Designing an antibody Fv against an Actinomycetes acyl carrier protein

This site on the acyl carrier protein of an Actinomycetes bacterium posed an awkward chemical problem. It was rich in alanine and glycine, which give a binder little side chain to grip, and mixed a few larger nonpolar residues with polar ones and exposed backbone. All structures here, and all gains, losses and ties, were computational estimates rather than measurements.

Target sequence: MNGHKAAGDAVRALVLDEVLRIAPDIEPSALDDTADLRRTADLDSLDFQTLIEAIAARTGVVVPEGDYQQVRSLQGMTDYISSRMG

Starting Fv: VH: QVQLVQSGAEVKKPGSSVKVSCKASGGTFNNFNFSWVRQAPGQGLEWMGGIYSTIGFTNYAQKFQGRVTITADESTSTAYMELSSLRSEDTAVYYCARKEFPYNTLDFWGQGTLVTVSS VL: DIVMTQSPDSLAVSLGERATINCKSSQSLYNSNTGKNKLAWYQQKPGQPPKLLIYWASTRASGVPDRFSGSGSGTDFTLTISSLQAEDVAVYYCQQNFDYTYTFGQGTKVEIK

A model of the two together, with the target as the first chain:
Amino acid sequence: MNGHKAAGDAVRALVLDEVLRIAPDIEPSALDDTADLRRTADLDSLDFQTLIEAIAARTGVVVPEGDYQQVRSLQGMTDYISSRMG
Amino acid sequence: QVQLVQSGAEVKKPGSSVKVSCKASGGTFNNFNFSWVRQAPGQGLEWMGGIYSTIGFTNYAQKFQGRVTITADESTSTAYMELSSLRSEDTAVYYCARKEFPYNTLDFWGQGTLVTVSS
Amino acid sequence: DIVMTQSPDSLAVSLGERATINCKSSQSLYNSNTGKNKLAWYQQKPGQPPKLLIYWASTRASGVPDRFSGSGSGTDFTLTISSLQAEDVAVYYCQQNFDYTYTFGQGTKVEIK
């Protein structure tokens, strides 16, 4: 489904933008979308919560603490957010 | 308390374009996600397309691809729908509608804008 | 595009009796990521915009009377009005929001018998 893929790409760009605001030293082209963001971007628990809250503020999609295991990577976050926006 | 107020009725000639506005008020908005739905006289609801302003994404029903343009201006809380190359079959009431998290259904609707296309 | 098909096209029901409207989608509306069936029901009275009744197949929107209920999953869904009232005379639409499109069924007109 072309529209669903395009929405996913747009959500990924939003998520990456928020990651880069917190961790500006990351090279986007070198990111492994399946890798753990906390490890890859050296985020502590407060940073990760800040990321979650920033995404919720922009998208309206709240990630409850019970779902944090689903959103540990860029791909996981993208899938979680995009499936709940549309 | 969200309200969507649309621009007034229009009479258009075949081949022309129409642009309908939809101003949102009466709430705090985290995002500007709007859909446009039309209804020809005596007919059902037909989704035309929508915009997800926060992620810069616009999606159109295949039937309208190439003729419809949907935009939003967040500074004025206003969504727009422009339909070009109008035909008599485009005579309809045009609704804007907006979703609210978390269910993403069309839960707030404007009053509708009658667009009449006649020669 | 996901095609939504309602049955019947029109329905006449005596006051206080049960009205049942069916909706079938051309593909599953179950989103495994969210665990939700992305199906909604709307009511439209003459001269008015549509009003949301049911979302996620079975959840009533705020302010919707208990006599309205939704059921089903996957591709087959049902709206039930358990005891039809005079104010329930309207056209009812199912609508999918599974794939960033918002396809509507053709509508079911409910009348008093």
């Amino acid at each position: 489904m072309n529209g669903h893929k395009a929405a996913g790409d747009a959500v990924r760009a939003l998520v990456l933008d928020e990651v880069l605001r917190i961790a500006p030293d990351i090279e986007p082209s070198a990111l492994d979308d399946t890798a753990d963001l906390r490890r890859t971007a050296d985020l502590d628990s407060l940073d990760f919560q800040t990321l979650i809250e920033a995404i919720a503020a922009r998208t309206g999609v709240v990630v409850p603490e019970g779902d944090y295991q689903q959103v540990r990577s860029l791909q996981g976050m993208t899938d979680y957010i995009s499936s709940r926006m549309g | 308390q969200v309200q969507l107020v649309q621009s007034g009725a229009e009479v258009k000639k075949p081949g022309s374009s129409v642009k309908v506005s939809c101003k949102a008020s009466g709430g705090t908005f985290n995002n500007f996600n709007f859909s446009w739905v039309r209804q020809a006289p005596g007919q059902g609801l037909e989704w035309m397309g929508g915009i997800y302003s926060t992620i810069g994404f616009t999606n159109y029903a295949q039937k309208f691809q190439g003729r419809v343009t949907i935009t939003a201006d967040e500074s004025t809380s206003t969504a727009y729908m422009e339909l070009s190359s109008l035909r008599s079959e485009d005579t309809a009431v045009y609704y804007c509608a907006r979703k609210e998290f978390p269910y993403n259904t069309l839960d707030f609707w404007g009053q509708g804008t009658l667009v009449t296309v006649s020669s | 595009d996901i095609v939504m098909t309602q049955s019947p096209d029109s329905l006449a029901v005596s006051l206080g009796e049960r009205a049942t409207i069916n909706c079938k989608s051309s593909q599953s509306l179950y989103n495994s990521n969210t665990g939700k069936n992305k199906l909604a029901w709307y009511q439209q009275k003459p001269g008015q915009p549509p009003k949301l009744l049911i979302y996620w197949a079975s959840t009533r929107a705020s302010g919707v009377p208990d006599r309205f209920s939704g059921s089903g999953s996957g591709t087959d869904f049902t709206l039930t009005i358990s005891s039809l009232q005079a104010e329930d005379v309207a056209v009812y639409y199912c609508q999918q929001n599974f794939d960033y499109t918002y396809t509507f069924g053709q509508g079911t007109k409910v009348e008093i018998k």

H: and L: mark the binder's heavy and light chains, and residues without a prefix belong to the target. Numbering is sequential along each chain. Each step was compared with the parent sequence, meaning the best design up to that point.

Step 1. Edited from K to L at position H:99, the binder was predicted to bind less strongly. The lysine in CDR-H3 had donated a hydrogen bond to the M85 backbone, which a leucine side chain cannot do. That may have mattered in this parent, though the variant had no reliable pose to check.

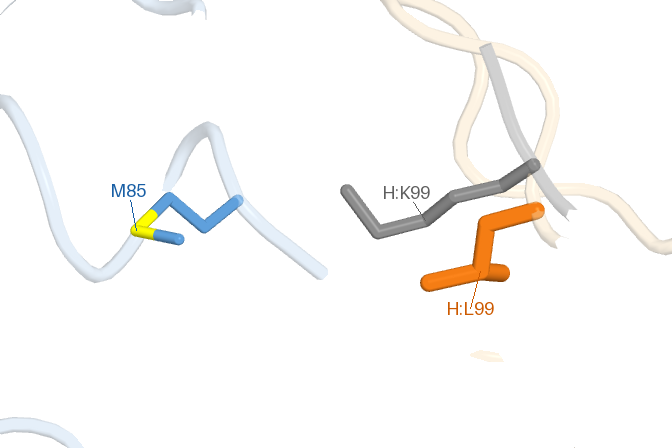
K to L at H:99 beside M85, with the old side chain gray, the new one orange and target residues blue. Throughout, dashed lines are the polar contacts of just the one model drawn; a bond that most other predictions lack is treated as absent in the text.

Step 2. After Y to D at H:52, T to N at H:54, F to Y at H:57 and D to E at L:99, predicted binding deteriorated sharply. In the parent, H:Y52 had grazed M85 and G86, H:T54 had hydrogen-bonded to the R58 backbone, H:F57 had covered G3, A6 and A7, and L:D99 had met M1. No dependable pose emerged, and no single edit could be blamed.

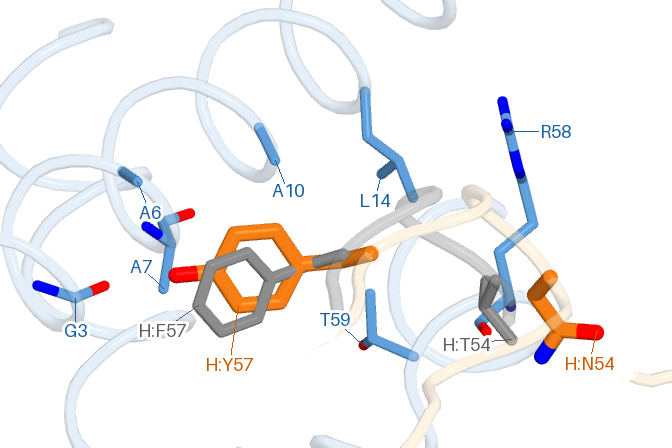
F to Y at H:57 and T to N at H:54, overlaid on the parent pose near A6, A7 and R58.

Step 3. The computed outcome of N to S at H:33, Y to E at H:52, F to Y at H:101 and T to V at L:34 was no real change. H:Y101 traded contact with G60 and V61 for packing on M85 and a hydrogen bond to the T59 backbone, while L:V34 still lay against S83 and R84. L:Y100 gained a backbone bond to G86, but H:T54 lost its bond to R58 and L:N33 its bond to S83, so the changes may have cancelled.

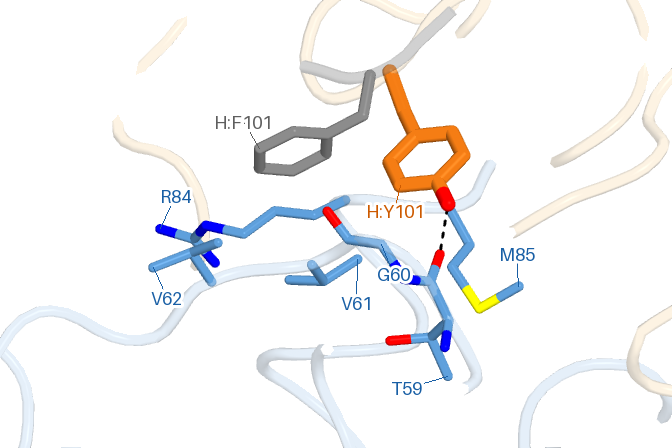
F to Y at H:101 among T59, G60, V61 and M85.

Step 4. With F to I at H:57 and Q to D at L:27, the model fell far short of the parent sequence and gave no trustworthy pose. L:Q27 had only brushed M1, making H:57 the likelier cause. A branched isoleucine probably could not cover G3, A6 and A7 as a flat ring had.

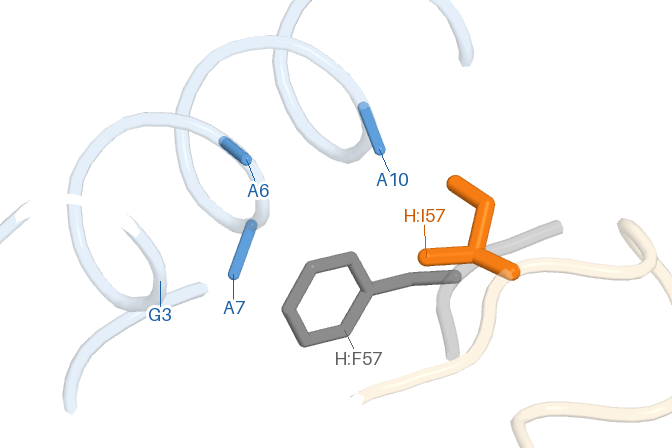
F to I at H:57, overlaid on the parent pose by G3, A6 and A7.

Step 5. When P to V was made at H:102, predicted binding was comparable. Neither residue held a steady contact with the target. Nearby, H:N104 picked up G86 and H:F101 let go of V61, apparently an even trade.

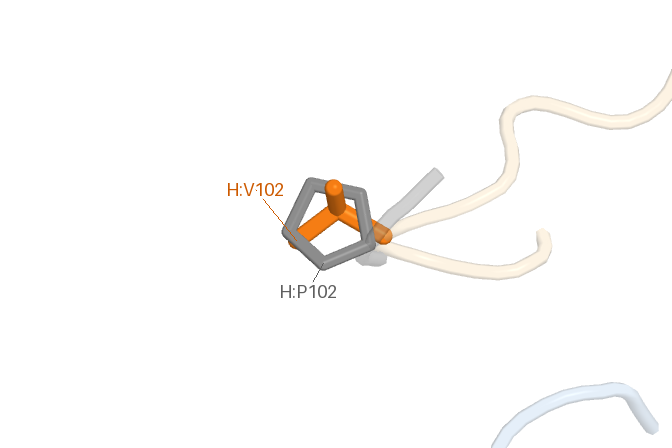
P to V at H:102, with no target residue near enough to draw.

Step 6. The variant with Y to A at L:100 was modelled to bind far less tightly. This CDR-L3 tyrosine had lain against A7, M85 and G86 and hydrogen-bonded to the S82 backbone. Alanine removed both ring and hydroxyl, and no convincing pose remained, suggesting that this side chain was an anchor.

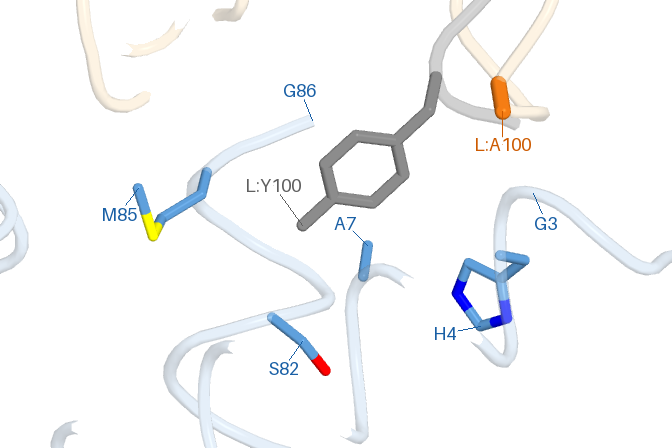
Y to A at L:100, overlaid on the parent pose near A7, S82, M85 and G86.

Step 7. Given F to L at H:57, F to Y at H:101, N to Y at L:31 and Y to L at L:102, the binder was expected to bind much less strongly. No reliable pose was found. H:Y101 had been tolerated in step 3 and both light-chain positions had been marginal contacts, so losing the ring at H:57 was a plausible but unproven cause.

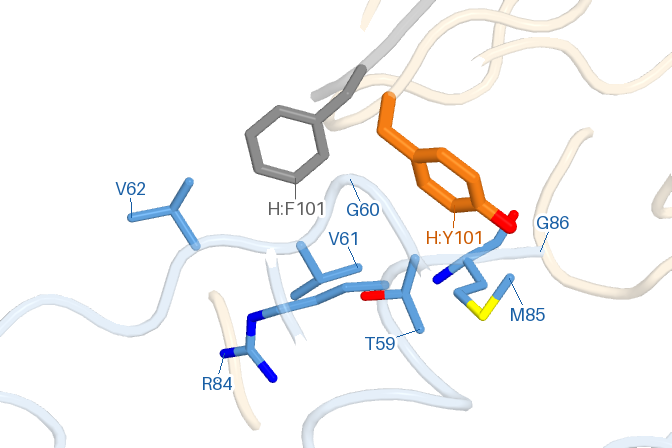
F to Y at H:101, overlaid on the parent pose near G60, V61 and M85.

Step 8. Predicted binding after F to S at H:57 deteriorated severely, leaving the pose uncertain. This time the position was tested alone. A small polar serine presumably left the alanine-rich surface around A6 and A7 uncovered.

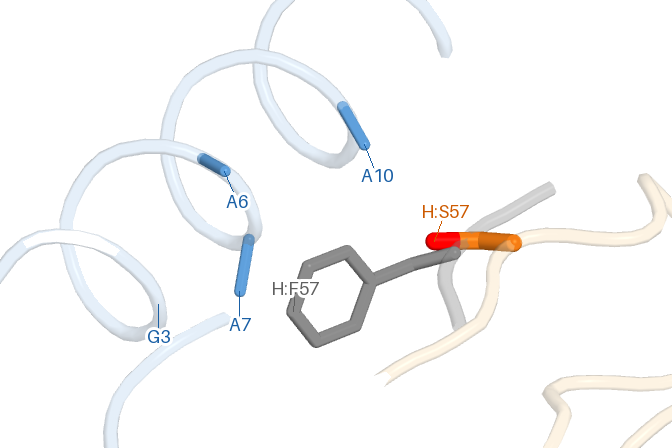
F to S at H:57, overlaid on the parent pose by G3, A6 and A7.

Step 9. The outcome of N to S at H:30, K to L at H:99, N to K at H:104 and N to T at L:33 was a large predicted loss. H:K99, H:N104 and L:N33 had together hydrogen-bonded to the S83 to M85 stretch. Disturbing them all at once may have been too much, but there was no dependable pose to confirm it.

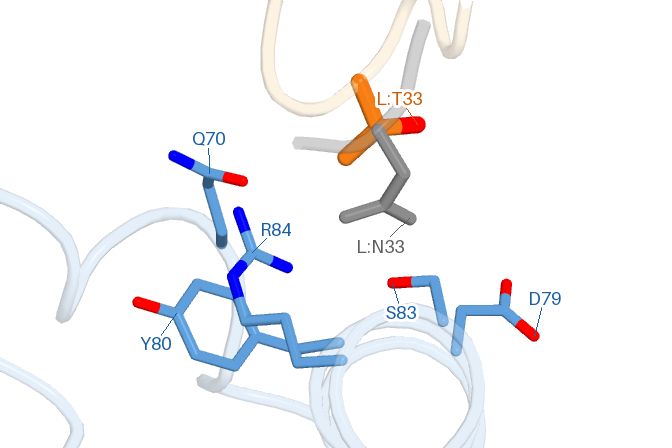
N to T at L:33, overlaid on the parent pose near S83 and R84.

Step 10. With Y to W at L:100 in place, the model appeared to outbind the parent sequence. Tryptophan gave up the hydrogen bond to S82 but kept A7, M85 and G86, added packing on H4 and S82, and made a backbone-to-backbone bond with G86. The broader ring likely bridged the target's two ends more fully. This variant became the parent sequence.

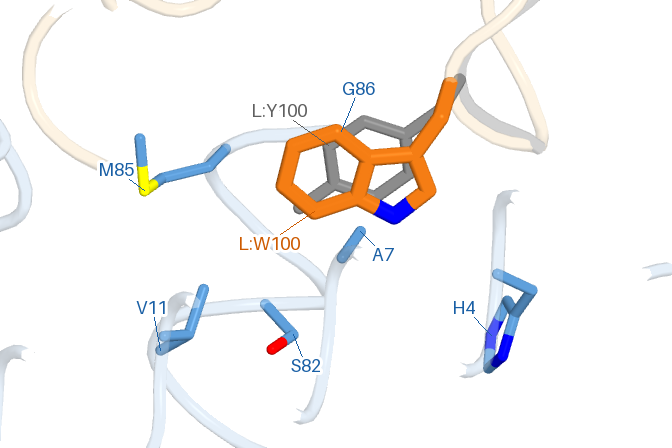
Y to W at L:100 among H4, A7, S82, M85 and G86.

Step 11. When Y to M at H:52, N to D at L:33, F to S at L:98 and W to N at L:100 were made, predicted binding was far poorer. The pose was unresolved. Replacing the large ring at L:100 with a small amide echoed step 6, though the other edits may have contributed.

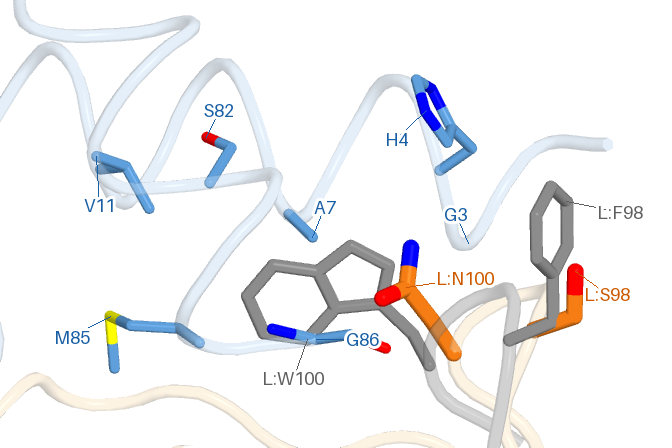
W to N at L:100 and F to S at L:98, overlaid on the parent pose near A7, M85 and G86.

Step 12. The variant with F to W at H:57 and N to D at H:59 was computed to bind less tightly. H:W57 sat against A10 instead of G3, A6 and A7, while H:D59 only skimmed G3 and H4. The pose shifted, and although L:W100 gained a bond to the S82 backbone, H:I55 lost A10 and V11 and H:F101 lost V61. The larger ring may have crowded out the neighbouring isoleucine.

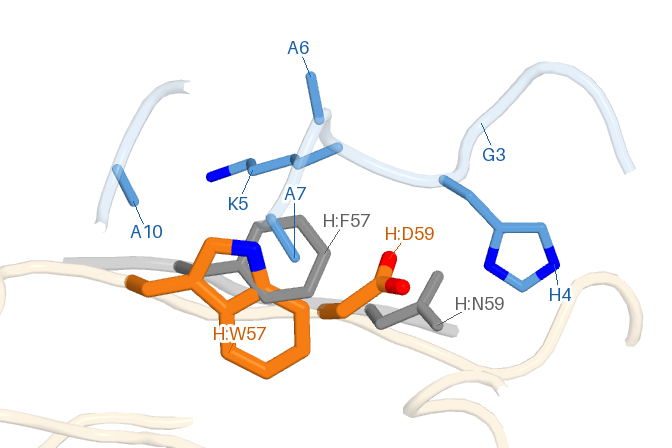
F to W at H:57 and N to D at H:59 near G3, H4, A7 and A10.

Step 13. Edited with N to R at H:30, N to G at L:33, F to Y at L:98 and W to F at L:100, the binder was predicted to bind far less strongly. H:N30 and L:F98 had been peripheral. The smaller ring at L:100 and the missing L:33 side chain near S83 and R84 were likelier causes, though the pose was too uncertain to tell.

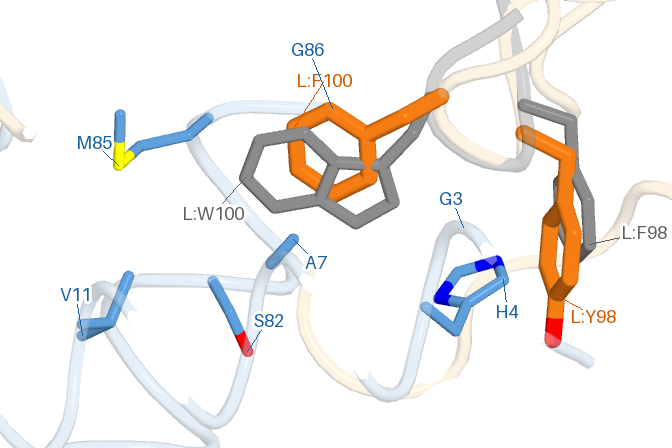
W to F at L:100 and F to Y at L:98 near H4, A7, M85 and G86.

Step 14. After F to Y at H:57 and N to S at L:33, modelled binding remained comparable. Tyrosine still covered A6 and A7, though not G3, and serine still hydrogen-bonded to S83 and R84. Both edits seemed to preserve the essential chemistry, which suggested that H:Y57 alone did not explain step 2.

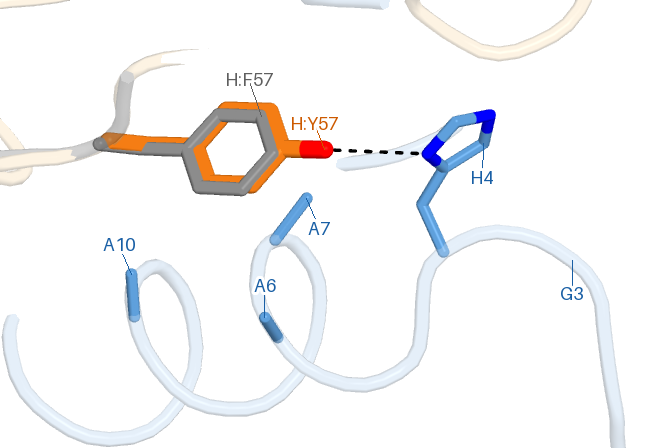
F to Y at H:57 beside G3, A6 and A7.

Step 15. The computed outcome of N to Q at H:31, T to S at H:54, I to K at H:55 and D to G at L:99 was a heavy loss, with no credible pose. H:I55 had nestled among A10, V11, L14 and M85. A charged lysine would suit that nonpolar patch badly, although the edit was not tested alone.

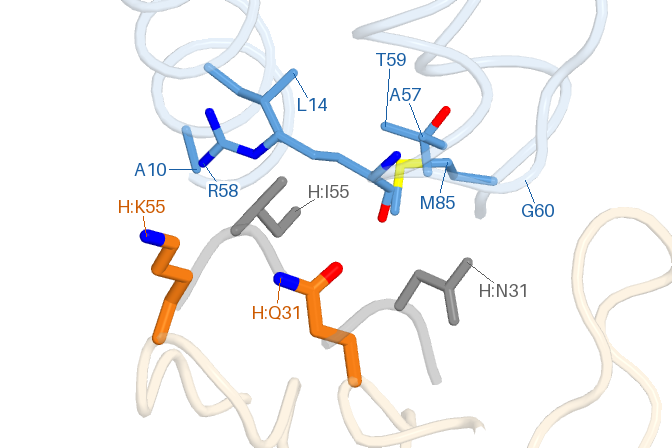
I to K at H:55 and N to Q at H:31, overlaid on the parent pose near A10, L14, R58 and M85.

Step 16. With N to I at H:31 and F to H at L:98, the binder was predicted to outbind the parent sequence. In CDR-H1, isoleucine packed against T59, which asparagine had merely grazed, while L:H98 stayed at the fringe of G86. L:D99 gained a backbone bond to G86, but H:F101 lost V61 and L:N33 lost its bond to S83. The new nonpolar contact may have helped, though neither edit was isolated. Both were carried forward.

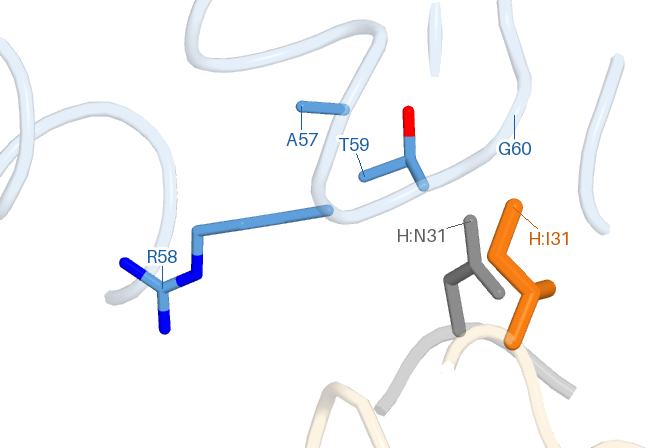
N to I at H:31 beside R58, T59 and G60.

Step 17. When I to N at H:31, N to G at H:104, N to G at L:33 and W to F at L:100 were made, expected binding was much poorer. H:N31 lost T59, H:G104 lost the hydrogen bond to the M85 backbone, and L:G33 no longer packed on S83. L:F100 kept A7, M85 and G86 but not H4, V11 or S82. H:T54 also lost its bond to R58 and H:I55 slipped off L14, so the damage looked widely shared.

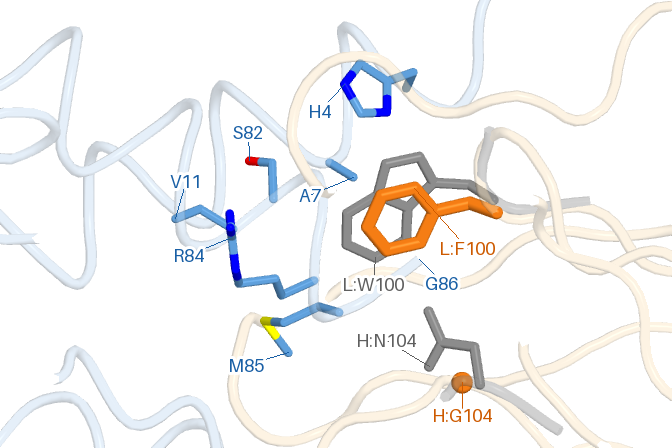
W to F at L:100 and N to G at H:104 near A7, R84, M85 and G86.

Step 18. The variant with T to I at H:28, K to L at H:99, F to I at H:101 and N to Q at L:33 was predicted to bind more tightly, and all these edits were kept. H:I101 added G60 to the M85 contact and H:F57 gained H4, while H:I28 stayed off the target. L:Q33 kept S83 but lost the bond to R84, and L:K38 lost its bond to S83. Unlike in step 1, H:K99 had no steady contact left to lose, perhaps explaining why leucine was now acceptable. Better packing may have outweighed the lost bonds, but no single edit could take the credit.

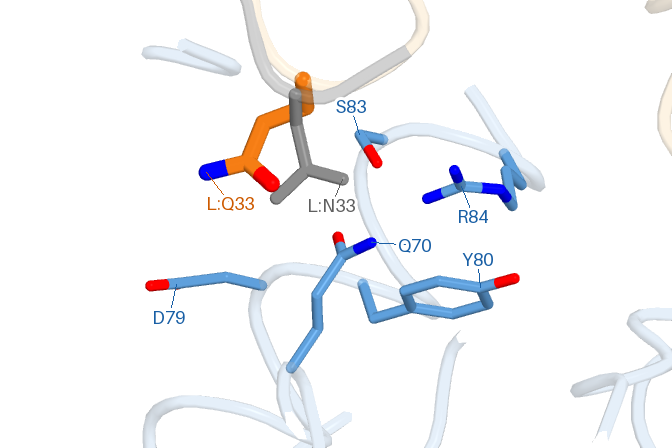
N to Q at L:33 near S83 and R84.

The best design combined the edits of steps 10, 16 and 18. It was predicted to bind far better than the starting Fv, with a confidently modelled interface.

Final Fv: VH: QVQLVQSGAEVKKPGSSVKVSCKASGGIFNIFNFSWVRQAPGQGLEWMGGIYSTIGFTNYAQKFQGRVTITADESTSTAYMELSSLRSEDTAVYYCARLEIPYNTLDFWGQGTLVTVSS VL: DIVMTQSPDSLAVSLGERATINCKSSQSLYNSQTGKNKLAWYQQKPGQPPKLLIYWASTRASGVPDRFSGSGSGTDFTLTISSLQAEDVAVYYCQQNHDWTYTFGQGTKVEIK

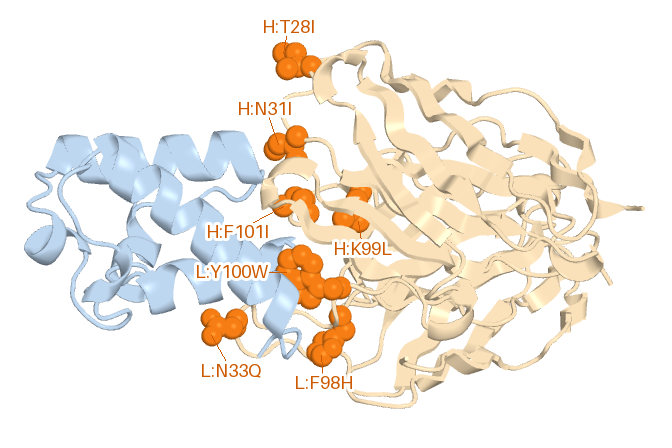
The final complex, with the target pale blue, the binder pale orange and side chains that differ from the start as orange spheres.

What the predictions favored was broad nonpolar coverage, supported by hydrogen bonds to the target's backbone. The clearest preference was tryptophan at L:100, spanning H4, A7, V11, S82, M85 and G86. H:57 did best with phenylalanine or tyrosine over A6 and A7. Isoleucines at H:55 (against A10, V11, L14 and M85), H:31 (R58 to G60) and H:101 (G60 and M85) extended the packing, although none was tested alone.

Around that core, the favored design kept polar H:T54 bonded to the R58 backbone and H:N104 to that of R84 and M85, with L:Q33 resting on S83 and L:T34 on S83 and R84. The predictions argued against smaller residues at L:100 and non-aromatic ones at H:57. More tentatively, they also discouraged tryptophan at H:57, charge at H:55, glycine at L:33, and replacing H:K99 while it still held a hydrogen bond.